# Binder contacts on the strands and loops of a PEGA domain

A cysteine is the most distinctive residue of the site examined here, its sulfur-bearing side chain standing among threonines, serines and other small residues. The target was a PEGA domain-containing protein from unclassified Caudoviricetes, possibly a single domain of it, and the binder was a helical miniprotein of 90 residues.

Target sequence: MLLQILPNPGGDPETFDLTFNVTDADGAVEGASVTVDNKTCTTGSAGCCTIKGVAKGEQTVVVSKTGYNDYSSSITVSANDTVSVVLTKG

Starting binder sequence: SDYQLEMLIRNFIYVLQKDPKKAEDVADVLPMISDQQIEKIPIMLAVEFLHVLEQVQQQEPNLPEDTKQKIEAFLEKLRAYVMEEFAKNN

This is the structural model for those sequences.
């Protein structure tokens, strides 16, 4: 009852969780900063990290780490998914 | 996205073969892989990943309990997929 009186959360956009897999020619890249939908995660020792609650639709993925060329690409978010990113050293 | 999943699985195999102690970081990602995605894994890659995950559990008995549970939950799904695929080829 009380929850029905509060502002309805049904106005929130549909969101999904994305898992990023960041690699280079030598394997997993730890410590890479991944940004999507103004949310950021940092890859761990397996080269992965998860960003939860990414808004449905077209999103820009930015991945960076010192010593690597910056990565930027557009993705369409429509489900929980994995995104693989290959970085190249600068 | 089938390419993205294959890259993720190949990265996990590589990481765990070099250092099975990184299983915690891999296991944190496993719940994000849906049943529909598992069905798209090439059968020989699925068999390889199954073997690697089983060996990690044997080699690292001191992994955190939640890590072990995440790995075992995924293994049950992966085994079912592998068995189903081999049954189709009879």
């Amino acid at each position: 009852m009380l929850l029905q009186i509060l502002p309805n959360p049904g106005g929130d956009p549909e969101t999904f969780d994305l898992t990023f897999n960041v690699t280079d020619a030598d394997g997993a890249v730890e410590g890479a900063s991944v940004t999507v939908d103004n949310k950021t995660c940092t890859t761990g020792s397996a080269g992965c990290c998860t960003i939860k609650g990414v808004a449905k639709g077209e999103q820009t993925v930015v991945v960076s780490k010192t010593g690597y060329n910056d990565y930027s690409s557009s993705i369409t978010v429509s489900a929980n998914d994995t995104v693989s990113v290959v970085l190249t050293k600068g | 996205s089938d390419y993205q999943l294959e890259m993720l699985i190949r990265n996990f195999i590589y990481v765990l073969q070099k250092d099975p102690k990184k299983a915690e970081d891999v296991a944190d990602v496993l719940p994000m892989i849906s049943d529909q995605q598992i069905e798209k894994i090439p059968i020989m890659l699925a068999v390889e990943f199954l073997h690697v995950l089983e060996q990690v559990q044997q080699q690292e008995p001191n992994l955190p309990e939640d890590t072990k549970q995440k790995i075992e939950a995924f293994l049950e799904k992966l085994r079912a997929y592998v068995m189903e695929e081999f049954a189709k080829n009879n």

All structures and binding outcomes here are computational predictions, not measurements, and only experiments could confirm them. Each mutant was built on, and compared with, the best design up to that point, called the working design. Replacements always refer to the binder.

## The amino-terminal helices and their flanking loops

The starting design had no reliably modelled binding mode, so its residues had no assignable contacts. The first mutant combined Leu8→Phe, in helix 1, with Lys22→Glu, in the following loop. It scored below the starting design. Its placement remained uncertain, and the larger side chain could not be judged apart from the charge reversal.

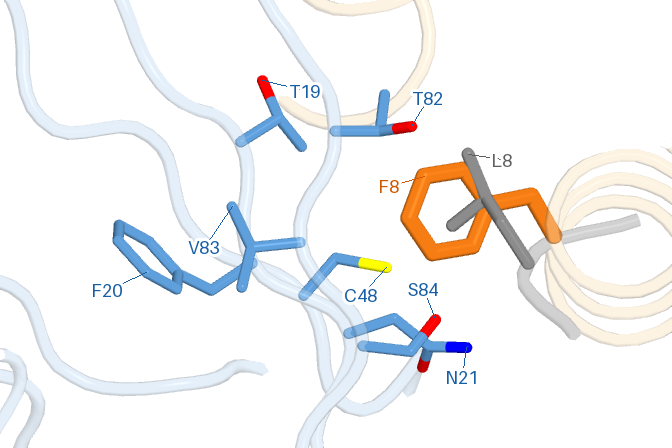
Leu8→Phe near target Asn21, Cys48 and Thr82, with the old side chain in gray, the new one in orange and target residues in blue. Only one of the repeated predictions is pictured each time, with dashes for its possible hydrogen bonds; only those that persist from model to model count as bonds in the text.

Val29→Ser exchanged a hydrophobic residue of helix 2, also without a known partner, for a small polar one. The replacement was computed to be unfavorable. No dependable binding mode emerged, leaving any cost from the lost hydrophobic surface a conjecture.

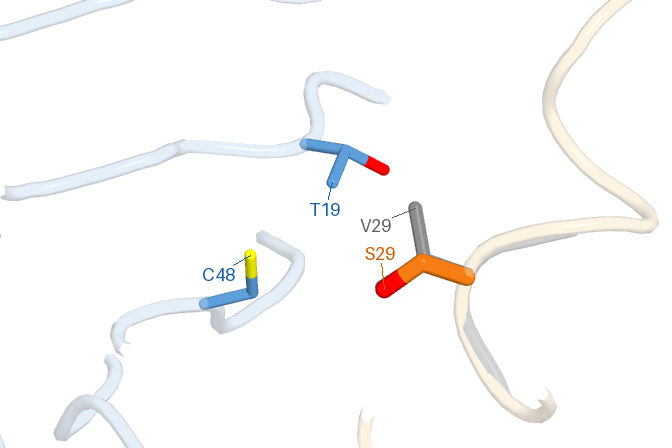
Val29→Ser beside target Thr19 and Cys48.

Lys22→Glu was then paired with Asp25→Ser in helix 2, neither original residue having a defined contact. Together they were predicted to destabilize the complex. The pair removed a positive charge and relocated a negative one, but the binder still lacked a settled position from which to interpret this.

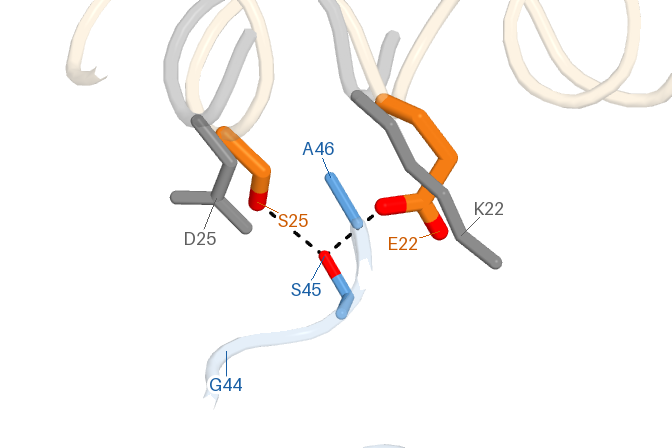
Asp25→Ser and Lys22→Glu with target Gly44, Ser45 and Ala46.

Leu8→Gly removed the side chain of the still unplaced leucine. This mutant scored below the working design. Its docking was equally doubtful, although glycine's poor helix-forming tendency and lack of packing surface offered plausible reasons.

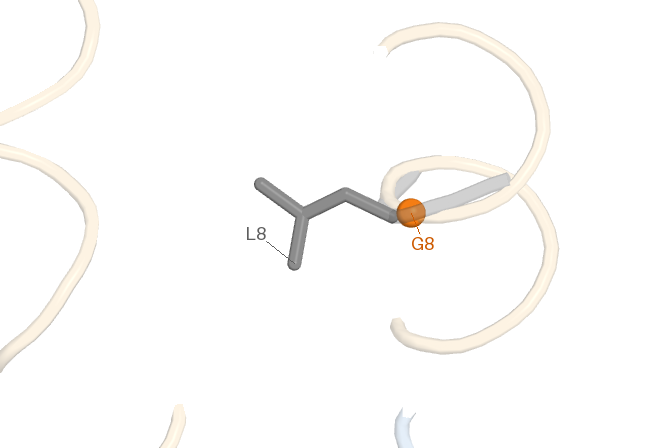
Leu8→Gly, with the old binder laid onto the new pose and no target residue close enough to be drawn.

Gln4→Arg, in helix 1, and Lys22→His altered residues with no established partners, adding a positive charge at one position and largely removing one at the other. The combination was computed to be unfavorable. It yielded no trustworthy interface to explain the result, and the starting sequence remained the working design.

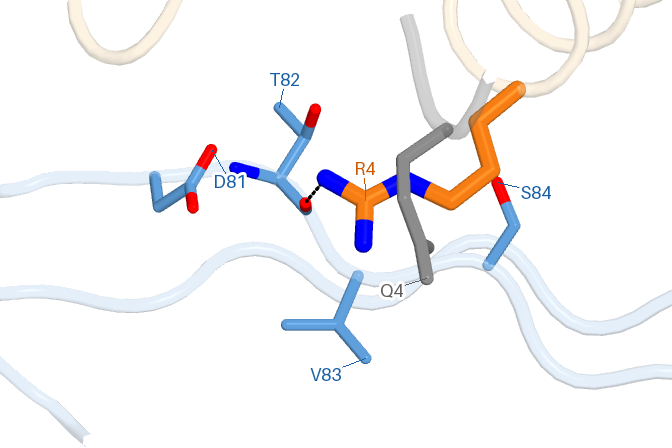
Gln4→Arg near target Asp81, Thr82, Val83 and Ser84.

Ser1→Pro, at the amino terminus, was combined with Val15→Thr in helix 1, again with no prior contacts to go by. The pair was predicted to stabilize the complex greatly, and both replacements were carried forward. The binder now took up a credible position, in which Thr15 grazed target Ala28 and Ala46 while Pro1 made no persistent contact. Threonine has roughly valine's shape but bears a hydroxyl, which may have suited the partly exposed edge of the site. Proline may have steadied the start of the helix. Neither was tested alone, so the gain could not be apportioned.

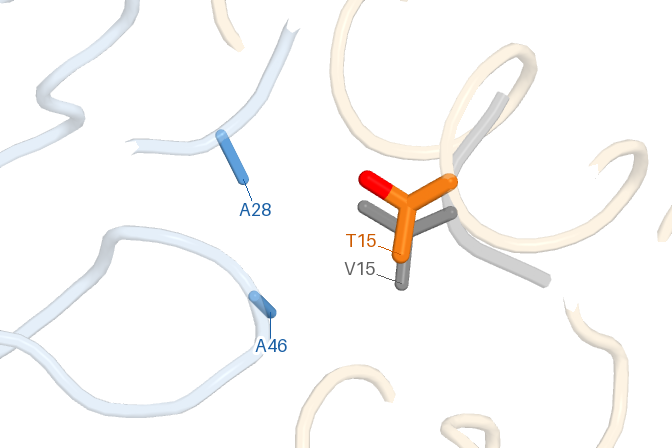
Val15→Thr beside target Ala28 and Ala46.

## The central face of helix 1

Binder Phe12 rested against target Cys48 in this arrangement. Phe12→Val, which substituted a much shorter side chain, scored far below the working design. The defined binding mode disappeared. Valine may have fallen short of the cysteine, and its branching at the β-carbon is poorly suited to a helix.

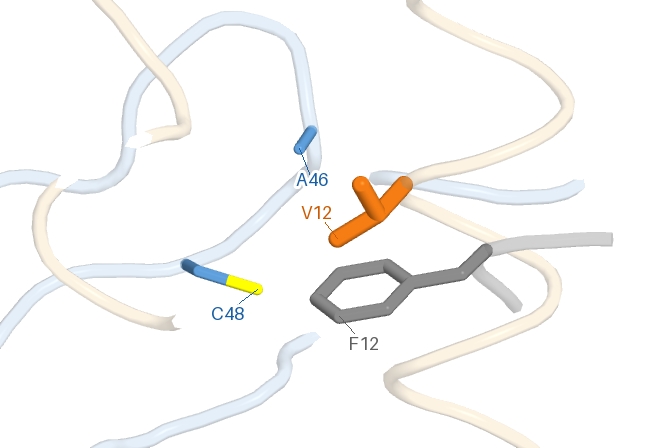
Phe12→Val with target Ala46 and Cys48.

Phe12→Leu replaced the same ring on Cys48 with an aliphatic side chain of intermediate size. It was computed to be favorable and entered the working design. Leu12 only brushed target Ala46 and Cys48, but binder Thr15 now packed against Ala46, while binder Gln4 lost its packing on target Val83. The benefit therefore seemed to come from how the helix was seated: leucine may have let it settle toward Ala46 while keeping more reach than valine.

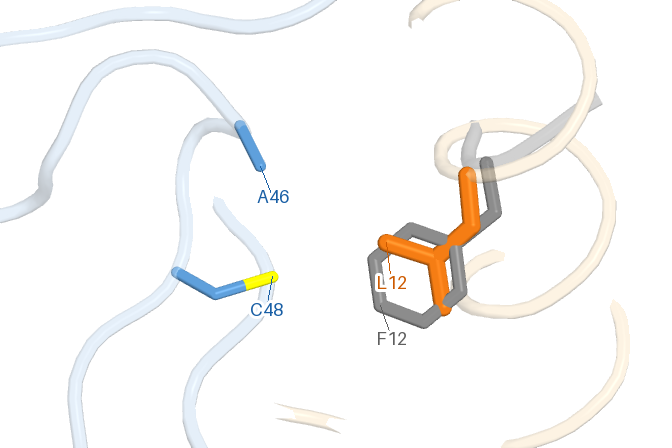
Phe12→Leu with target Ala46 and Cys48.

One turn earlier, binder Leu8 lay against target Asn21 and Thr82. Leu8→Asn introduced an amide of similar size and was predicted to destabilize the complex severely. The binder could no longer be placed with confidence. Although both target partners were polar, the position apparently needed a nonpolar group against their carbon atoms, and asparagine would be costly to bury without well-aligned hydrogen bonds.

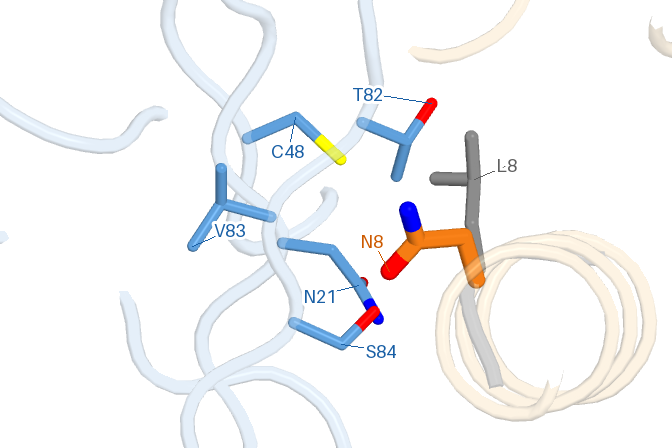
Leu8→Asn, with the mutant laid onto the earlier design's pose, near target Asn21, Cys48 and Thr82.

Gln4→Tyr and Met7→Ile changed residues that both packed against target Ser84. Gln4 also hydrogen-bonded through its backbone to that serine and through its side chain to the serine's backbone, while the backbone of Met7 bonded to target Asn21. The mutant scored below the working design.

Tyr4 spread over target Thr82, Val83 and Ser84 and kept the bond from its own backbone, but lost the side-chain bond. Ile7 stayed on Ser84 without the bond to Asn21. Elsewhere, binder Asn11 gained packing on Asn21, whereas binder Thr15 left Ala46 and binder Asp25 lost a bond to the backbone of target Ser45. Broader packing seemingly failed to repay these losses, though neither replacement could be blamed individually.

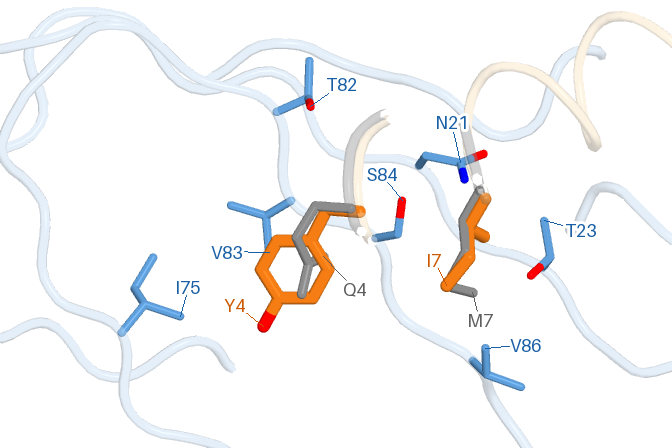
Gln4→Tyr and Met7→Ile near target Asn21, Thr82, Val83 and Ser84.

## Helix 2 and the surface around the cysteine

Binder Met32, in helix 2, made only glancing contact with target Asp17, Thr19 and Thr50. Met32→His was predicted to stabilize the complex and was retained. The histidine both packed against Thr50 and hydrogen-bonded to it. A rigid ring with polar nitrogens probably matched this hydroxyl-bearing surface better than a flexible thioether.

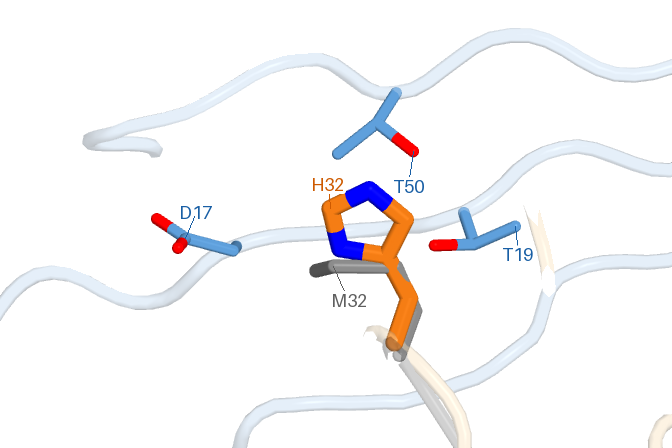
Met32→His with target Asp17, Thr19 and Thr50.

Leu12→Met lengthened the side chain that lightly touched target Ala46 and Cys48. The replacement was computed to be strongly unfavorable. Met12 held no lasting contact with the target, and new packing of binder Gln4 on Thr82 and binder Asn11 on Asn21 did not compensate. Alongside the phenylalanine and valine results, this suggested that shape mattered beyond hydrophobicity, with an unbranched, mobile chain seating the helix less well than leucine.

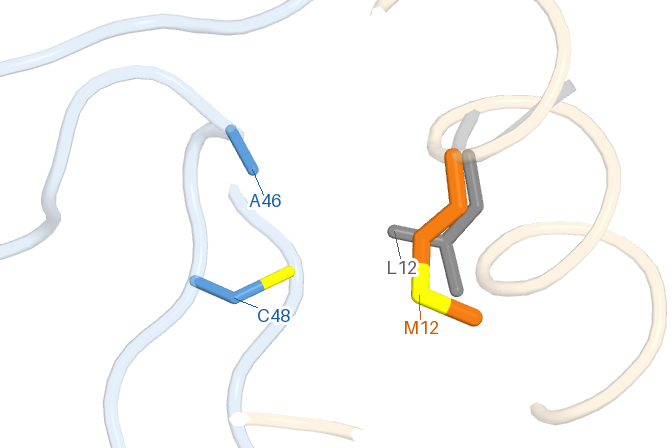
Leu12→Met with target Ala46 and Cys48.

Binder Lys22 packed against target Ser45 from the loop preceding helix 2. The Lys22→Trp mutant scored far below the working design. Tryptophan still lay against Ser45, so the contacts did not account for the decline. A bulky aromatic may have been ill suited to the loop, or the positive charge may have mattered, as would be consistent with the earlier mutants that replaced this lysine.

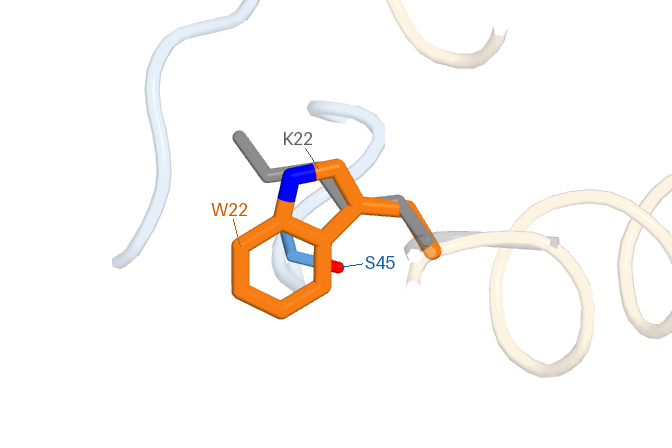
Lys22→Trp beside target Ser45.

## Contacts across the strands and adjoining loops

Asn11→Ser, in helix 1, was combined with Gln37→Asp, in helix 3. Asn11 had hydrogen-bonded to target Asn21 and the backbone of Ala46 while packing against Thr23 and Ala28, and Gln37 had bonded to target Thr82. The pair was predicted to destabilize the complex substantially, and no reliable binding mode survived. Serine was probably too short to bridge strand and loop, while aspartate shortened the reach toward Thr82 and added negative charge near a target segment containing Asp81. Either could have been responsible.

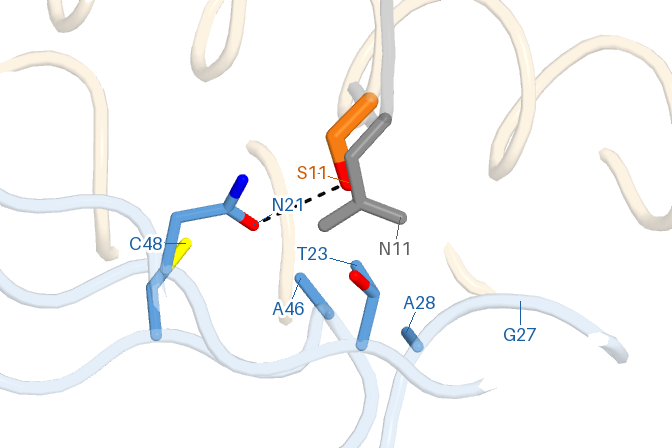
Asn11→Ser among target Asn21, Thr23, Ala28 and Ala46.

Leu8→Ile and His32→Thr altered the leucine lying on target Asn21 and Thr82 and the histidine bonded to target Thr50. The combination was computed to be highly unfavorable. The binder's position again became indeterminate. Both new residues were β-branched, which may have weakened their helices or spoiled the fit, but the effect of isoleucine itself remained unresolved.

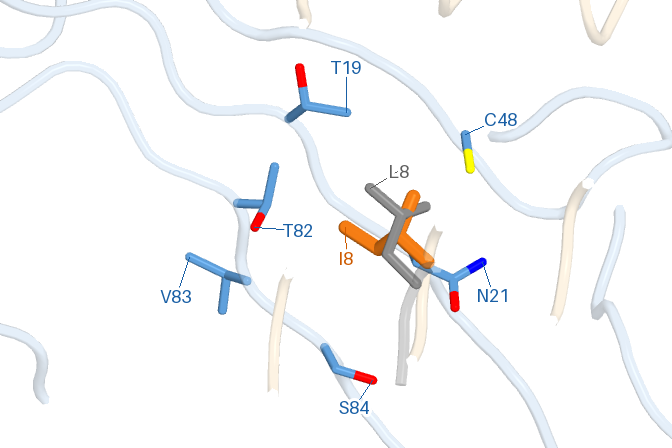
Leu8→Ile near target Asn21, Cys48 and Thr82.

His32→Thr was also paired with Asp25→Glu, so that the partner of target Thr50 was shortened and the aspartate hydrogen-bonded to target Ser45 was lengthened. This mutant scored far below the working design.

The binder shifted on the target. Glu25 merely skimmed Gly44 and Cys48, while Thr32 left Thr50 to pack against Asp17, Leu18, Thr19 and Asp81, bonding to Thr19 and, backbone to backbone, to Thr82. In helix 1, Gln4 exchanged its bonds to Ser84 for a backbone bond to Asn21, Leu8 gained packing on Cys48, and Asn11 on Ala46. Binder Asp2 also moved away from the like charge of target Asp81. These gains apparently did not offset losing the bonds to Ser45, Thr50 and Ser84, although the shares of the two replacements were unknown.

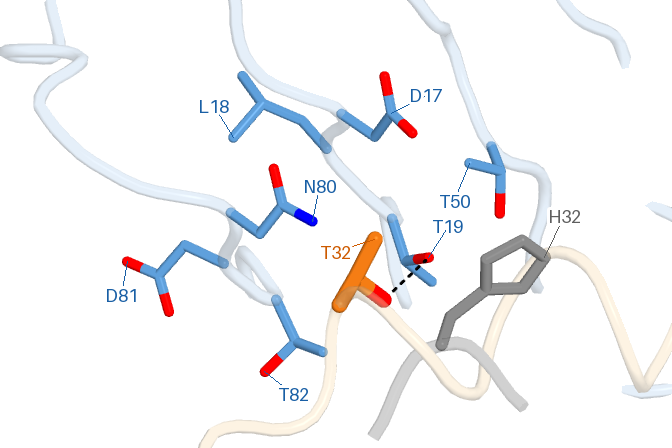
His32→Thr with target Asp17, Thr19, Thr50, Asp81 and Thr82.

## The complete interface

The best design carried Ser1→Pro, Phe12→Leu, Val15→Thr and Met32→His. It scored far above the starting design, and its interface was modelled with confidence.

Final binder sequence: PDYQLEMLIRNLIYTLQKDPKKAEDVADVLPHISDQQIEKIPIMLAVEFLHVLEQVQQQEPNLPEDTKQKIEAFLEKLRAYVMEEFAKNN

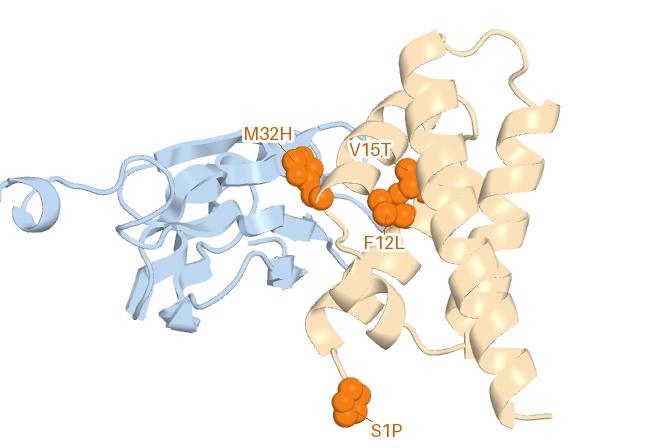
The whole final complex, with the target in pale blue, the binder in pale orange and side chains that differ from the start as orange spheres.

The predictions favored a binder that laid helix 1 across the target's strands and loops, with modest hydrophobic side chains among precisely placed polar ones. Leucine suited position 8, against target Asn21 and Thr82, and was the best residue tried at position 12, beside Ala46 and Cys48. Asn11 linked Asn21 to the Ala46 backbone, Gln4 and Met7 engaged Ser84, Tyr14 covered Gly27, and Thr15, introduced together with Pro1, rested on Ala46.

Beyond that helix, the modelled interface favored a hydrogen-bonding ring at position 32 for target Thr50. It also used Val29 against Cys48, Lys22 and the short acid Asp25 at Ser45, and the long amide Gln37 at Thr82, though positions 25 and 37 were only changed alongside others. Binder Asp2 remained close to target Asp81, a possible repulsion that was never tested directly.

The calculations argued against asparagine or glycine at position 8, valine or methionine at 12, serine at 29 and tryptophan at 22. They also disfavored combinations that shortened the polar side chains at 11, 32 and 37, or that traded established hydrogen bonds for broader packing.